Q: A helical tryptophan stands out in the site on this target, an endonuclease domain-containing protein from Alphaproteobacteria.

The target, possibly a single domain, is: MRQTQSVAETVLWERLRRNQLNGWGFRRQAPLGGYVVDFLCHKPALIVEVDGAAHDDEEQKTFDAARTAKLEELGYLVIRVREHVVRDGVEHVLAWVARVGALVLETKFVPVLLRRMDSVPLP

The starting minibinder, 78 residues long, is: SMATVRLLYKLVDEAYEIIKRLIEKFRAFVREVERKGPGEDAEEDLKEIARLQKILMRLIRALVDAPSATVKLEEKLQ

Predicted starting complex, target first:
Amino acid sequence: MRQTQSVAETVLWERLRRNQLNGWGFRRQAPLGGYVVDFLCHKPALIVEVDGAAHDDEEQKTFDAARTAKLEELGYLVIRVREHVVRDGVEHVLAWVARVGALVLETKFVPVLLRRMDSVPLP
Amino acid sequence: SMATVRLLYKLVDEAYEIIKRLIEKFRAFVREVERKGPGEDAEEDLKEIARLQKILMRLIRALVDAPSATVKLEEKLQ
């Protein structure tokens, strides 16, 4: 079981490392907001987590919800993928992460008022 | 299984395309606000941009959660 989680995480890391996915800089086991997340990317602001088999433990569910809420409060979108999904189809997972990340980048916006305050010459 | 994985991500493809089109419309609105520049409408336009961005992020979050939630439900119902 624990070996299985490590395998799935390793499979995904080998495809994310060294900016392989769209040039995006993922880090493994990265600290953020008092938590350690499986894979962290700052731009796009993404977290990817590989979840083991479901455990219907109410304390674990509460911890996961609070963790997700905190990470989202910090501006990160959390993508959770079951480990068997990674093992069975890592290419689909990578394509999905890439598509979601592109959506995240396309929705970010710096308010027009900031541009007014900073006066930028026309191109 | 690979068949299950393939089916799950195929099922969300339509929702992805809809959200992608909504994002394109949102970006066009942002570009129009930027083209107008400062003025009496700027504060209202910025509030609307913020509101629309929140809605879009909620839609993206729901889209991202759907495959995992579906797998978890399938596991529980077996």

How do they meet?

A: Two binder helices lie across the target's Trp96, Leu103 and Thr107, with salt bridges around them. All structures and binding effects here are computed estimates that await experimental confirmation.

Q: The binder's Met57, in helix 2, grazes target Thr107. Is M57F likely to reinforce the interaction?

A: Yes, it is predicted to. Phe57 lightly touches target Gly75 and Leu77, so a ring may suit that patch better than a flexible chain. This becomes the working design.

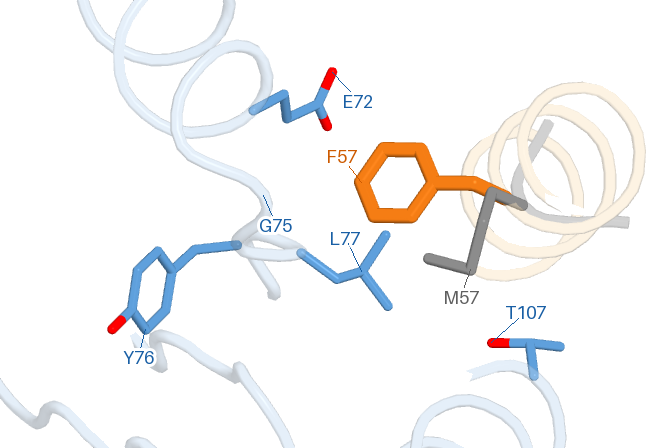
M57F near target Glu72, Gly75, Tyr76, Leu77 and Thr107, with the old side chain gray, the new one orange and target residues blue. In every panel, a dashed line is a polar contact in that particular model; the text counts only contacts that most of the models share.

Q: Arg27, in binder helix 1, rests against target Glu106. Is R27E worse at binding than the working design?

A: Yes, it is predicted to be worse, so Arg27 stays. The binder shifts, Glu27 only skims target Thr107 and Phe109, and binder Ile60 loses target Leu103. Repulsion from Glu106 is a plausible cause.

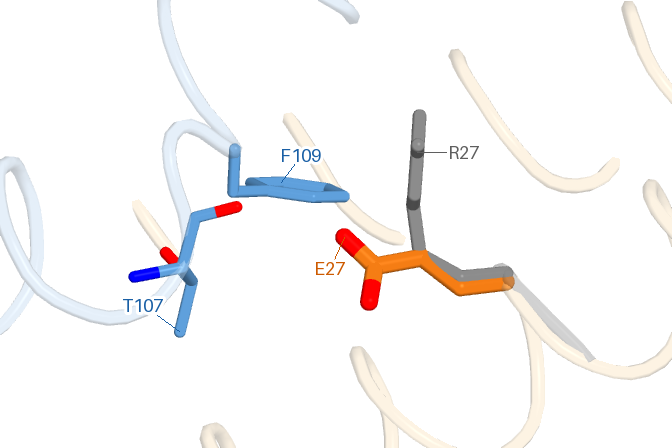
R27E near target Thr107 and Phe109, with the old binder laid onto the new pose.

Q: In binder helix 1, Thr4 has no lasting contact, Ile23 meets target Leu103, Glu106 and Thr107, and Glu34 brushes target Phe109 and Val112. Could T4I, I23V and E34D together weaken the interaction?

A: Unlikely; they are expected to strengthen it greatly, and all are carried forward. Ile4 makes no lasting contact, and Val23 gives up Leu103. Asp34 sits against target Pro111 and Val112 and hydrogen-bonds to the backbone of Val112 and Leu113, while binder Val30 gains Pro111. The shorter acid may fit that backbone well, though this design does not isolate it.

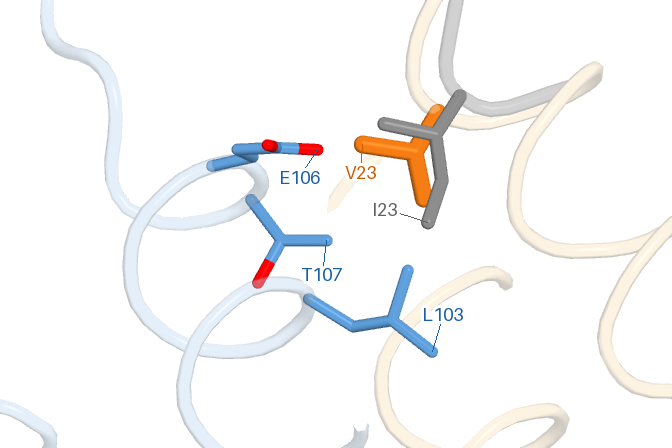
I23V near target Leu103, Glu106 and Thr107.

Q: The binder's Val33, in helix 1, just reaches target Leu113. How's binding affected by V33Y?

A: Very negatively, in the prediction, so Val33 stays. Tyr33 leans on target Pro111, but Leu113 loses both its hydrogen bond from binder Asp34 and its packing with binder Leu46. The ring probably crowds this corner.

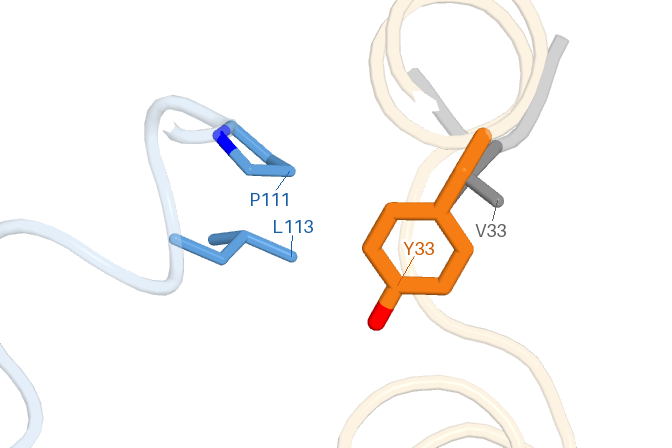
V33Y near target Pro111 and Leu113.

Q: Pro67, in binder helix 2, lies against target Trp96. Would P67K be worth keeping?

A: Yes, predicted binding improves, and it joins the working design. Lys67 still meets Trp96. Binder Ile60 gains target Val104 and binder Glu75 settles against target Arg82 and His84, although binder Val71 loses its contacts. Removing proline may let the helix sit more naturally.

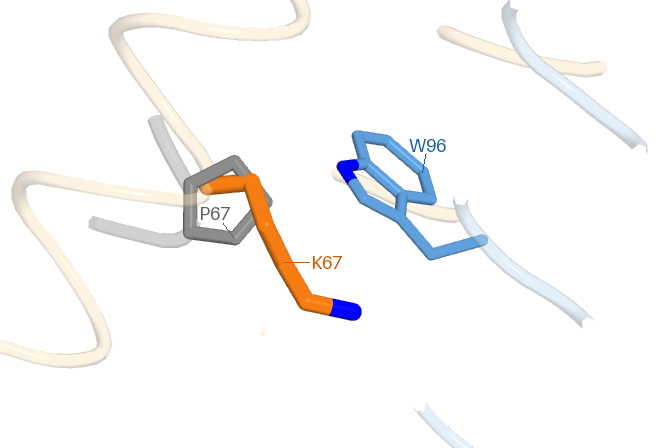
P67K beside target Trp96.

Q: The binder's Lys20, in helix 1, touches target Leu103. Is K20Y likely to reinforce the interaction?

A: No, the prediction leaves it as is, and Lys20 stays. Tyr20 also touches Leu103, and binder Ile49 gains target Pro111. Lysine's carbon chain may already cover the leucine adequately.

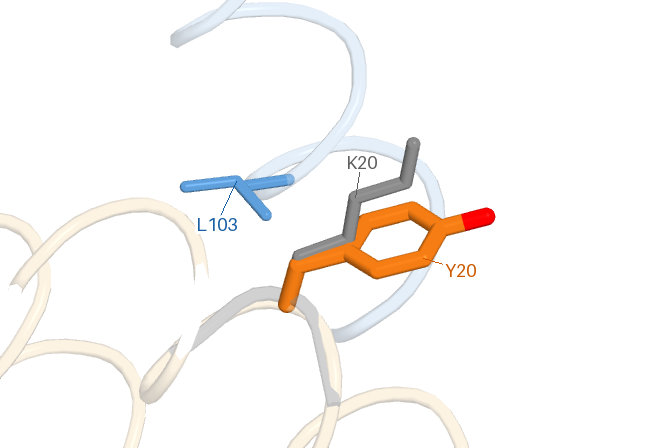
K20Y beside target Leu103.

Q: Tyr16, in binder helix 1, rests on target Arg99 and Leu103. Is Y16V worse at binding than the working design?

A: No, it is computed to be equivalent, and is not adopted. Val16 meets target Trp96 and Arg99, and binder Arg27 gains a hydrogen bond to the target's Glu106 backbone. Gains and losses may cancel.

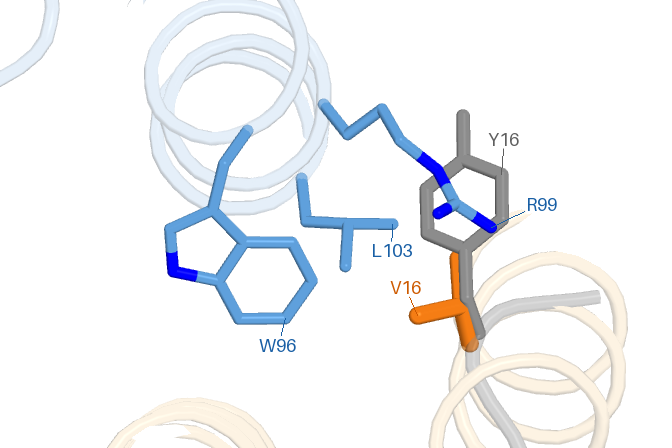
Y16V near target Trp96, Arg99 and Leu103.

Q: The binder's Phe57 now lies against target Glu72, Tyr76 and Leu77. Could F57W weaken the interaction?

A: Unlikely; it is expected to stay similar, and Phe57 remains. Trp57 keeps those neighbours and adds target Lys108, suggesting that the smaller ring already covers the useful surface.

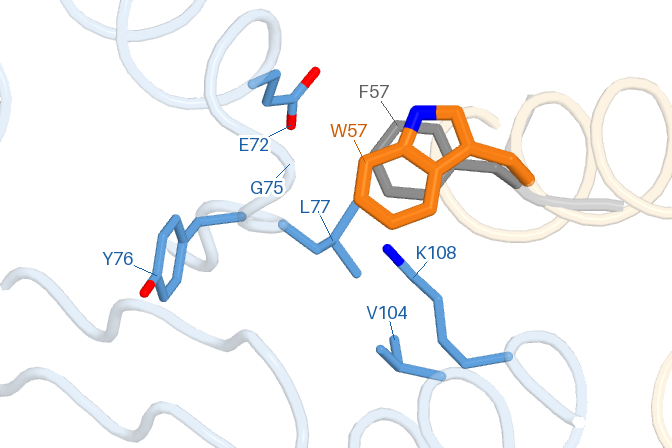
F57W near target Glu72, Tyr76, Leu77 and Lys108.

Q: Ala50, in binder helix 2, has no regular partner on the target. How's binding affected by A50R?

A: It isn't, really, by the prediction, so Ala50 stays. Arg50 forms a salt bridge with target Asp118, but the cost of ordering and desolvating the pair may offset it.

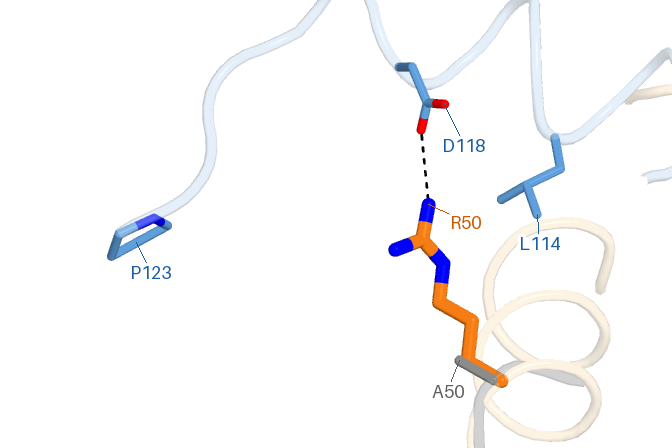
A50R near target Leu114, Asp118 and Pro123.

Q: Glu75, in binder helix 2, has a salt bridge to target Arg82 and a hydrogen bond to target His84. Would E75R be worth keeping?

A: Not especially; modelled binding barely changes, and Glu75 remains. Arg75 only rests against His84, so those polar links may contribute little.

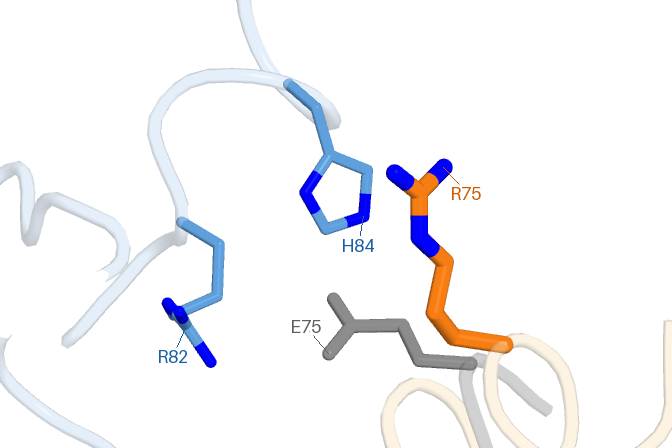
E75R near target Arg82 and His84.

Q: Back at binder Tyr16, against target Arg99 and Leu103, is Y16A likely to reinforce the interaction?

A: No, it is predicted to stay level, and Tyr16 is kept. Ala16 retains only Arg99, which gains a backbone hydrogen bond with binder Asp13 and a salt bridge with binder Glu17. As with valine, the ring seems dispensable.

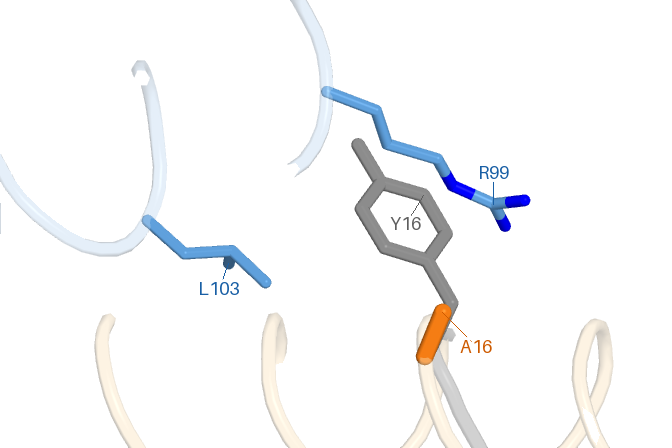
Y16A near target Arg99 and Leu103.

Q: Leu46, in binder helix 2, contacts target Leu114. Does L46A bind worse than the working design?

A: No, the two are modelled as equivalent, and Leu46 stays. Ala46 has no lasting contact, so this packing is probably peripheral.

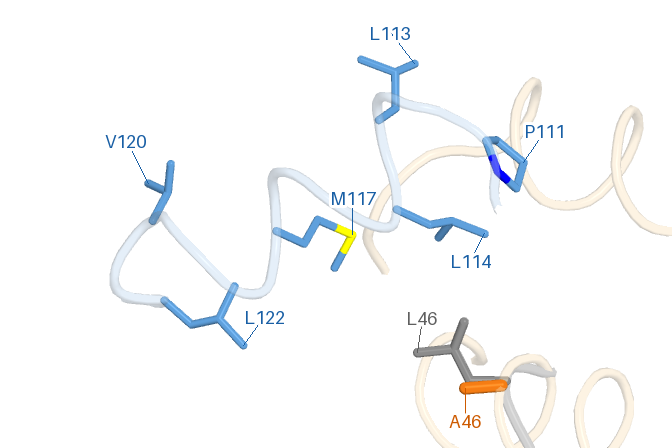
L46A near target Pro111, Leu113 and Leu114.

Q: Its neighbour, binder Lys47, makes no persistent contact. Could K47R weaken the interaction?

A: Unlikely; predicted binding is similar, and Lys47 stays. Arg47 has the same charge and no firm partner either, which probably explains it.

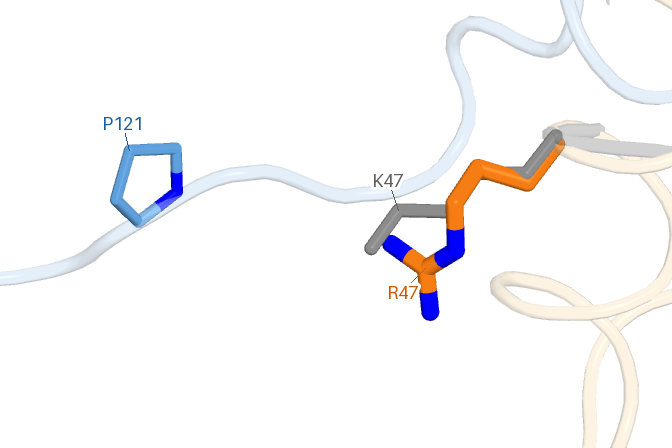
K47R near target Pro121.

Q: In binder helix 1, Asp13 forms a salt bridge with target Arg99, Ile19 touches target Leu103, and Val33 now has no stable contact. How's binding affected by D13L, I19M and V33F together?

A: Predicted binding falls sharply, and none is kept. The binder shifts: Leu13 loses the bridge, Met19 meets target Leu113 and Met117, and Phe33 meets target Ile79, Val81 and Trp96. Binder Val30 and Asp34 leave target Pro111. Bulk at position 33 is again a suspect, but the replacements cannot be separated.

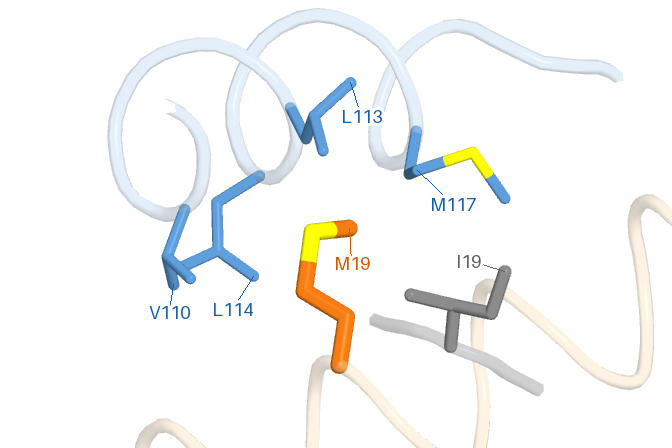
I19M near target Val110, Leu113, Leu114 and Met117, with the old binder laid onto the new pose.

Q: The binder's Asp34 touches target Pro111 and hydrogen-bonds to the backbone of Val112 and Leu113. Would D34Y be worth keeping?

A: No, predicted binding declines steeply, so Asp34 stays. The design cannot be placed reliably on the target, leaving its contacts unknown. Tyrosine presumably cannot reproduce the small carboxylate's hydrogen bonds.

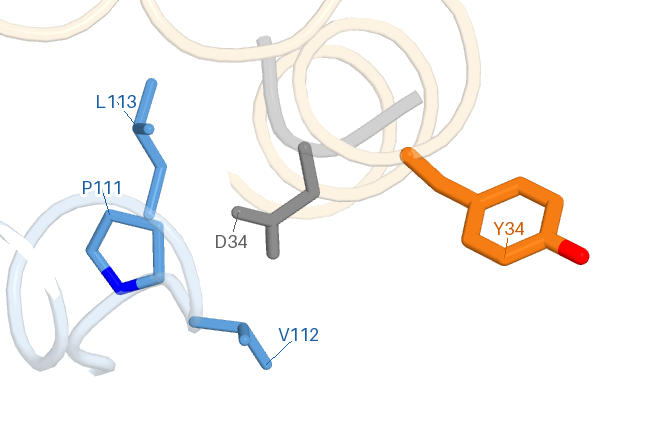
D34Y laid onto the earlier design's pose, near target Pro111, Val112 and Leu113.

Q: Binder Lys20 touches target Leu103, Val64 in helix 2 meets target Ile79 and Val100, and Glu75 pairs with target Arg82 and His84. Are K20Q, V64L and E75S together likely to reinforce the interaction?

A: No, they are expected to undermine it, and are dropped. Gln20 keeps Leu103, Leu64 adds target Leu77 and Trp96, and Ser75 merely grazes His84. Binder Val12, Ile60 and Arg61 lose packing with target Trp96, Val104 and Leu77, respectively. Leucine may wedge the surfaces apart, though no single replacement can be blamed.

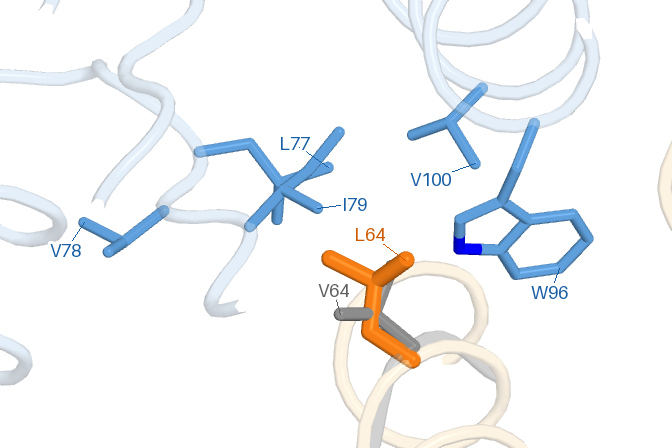
V64L near target Leu77, Ile79, Trp96 and Val100.

Q: The binder's Val23 sits against target Glu106 and Thr107. Is the reversal V23I worse at binding?

A: No, it is predicted to be equivalent, and Val23 stays. Ile23 regains target Leu103 to little effect. That suggests the earlier large gain comes from E34D or T4I, and the contacts point to E34D.

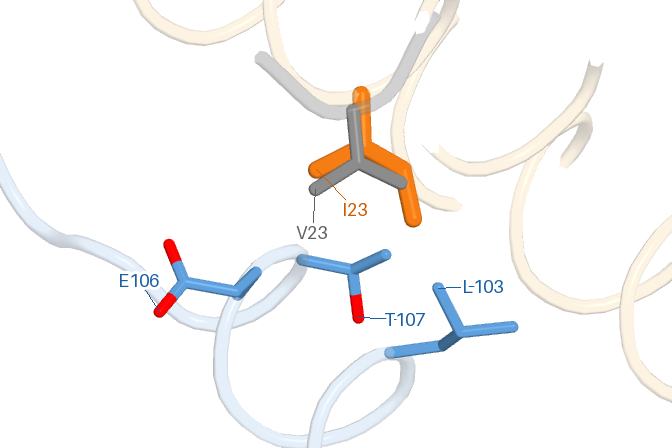
V23I near target Leu103, Glu106 and Thr107.

Q: Phe26, in binder helix 1, presses on target Thr107. Could F26L weaken the interaction?

A: Unlikely; it is computed to stay similar, and Phe26 remains. Leu26 only skims Thr107 and binder Val23 loses it, while binder Phe57 gains target Lys108, perhaps compensating.

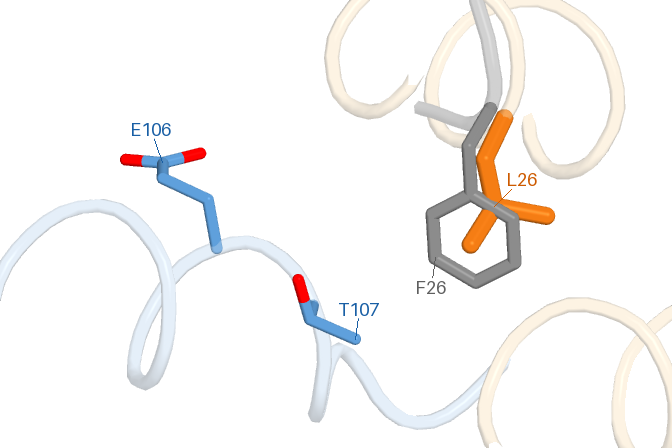
F26L near target Glu106 and Thr107.

Q: Which design comes out best?

A: The one carrying T4I, I23V, E34D, M57F and P67K, with a confidently modelled interface and far better predicted binding than the start.

Its sequence is: SMAIVRLLYKLVDEAYEIIKRLVEKFRAFVREVDRKGPGEDAEEDLKEIARLQKILFRLIRALVDAKSATVKLEEKLQ

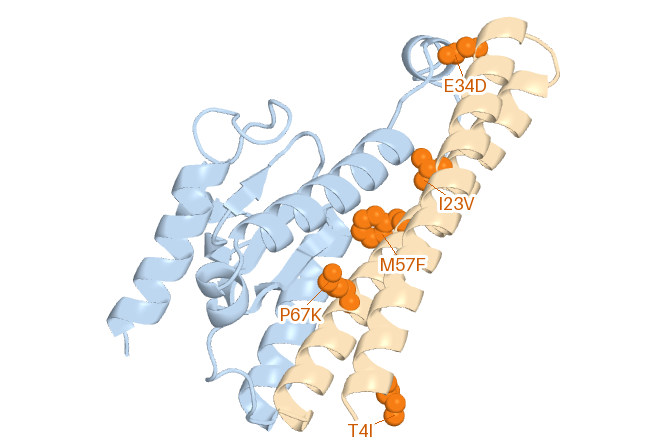
The final complex, with the target pale blue, the binder pale orange and side chains that differ from the start as orange spheres.

Q: What does this target want from a binder?

A: The predictions favor aspartate at binder position 34, facing the backbone of target Val112 and Leu113, an aromatic ring at 57 beside target Tyr76 and Leu77, and lysine over proline at 67, by Trp96. Between them, the binder's aliphatic Val12, Ile19, Ile60, Leu63 and Val64 cover the target's hydrophobic stretch from Trp96 to Val104.

Binder positions 16, 20, 23, 26, 46, 47, 50 and 75 tolerate the single replacements tried, without gaining from them. The predictions favor keeping arginine rather than an acid at 27, near target Glu106, and avoiding bulky rings at 33 and 34.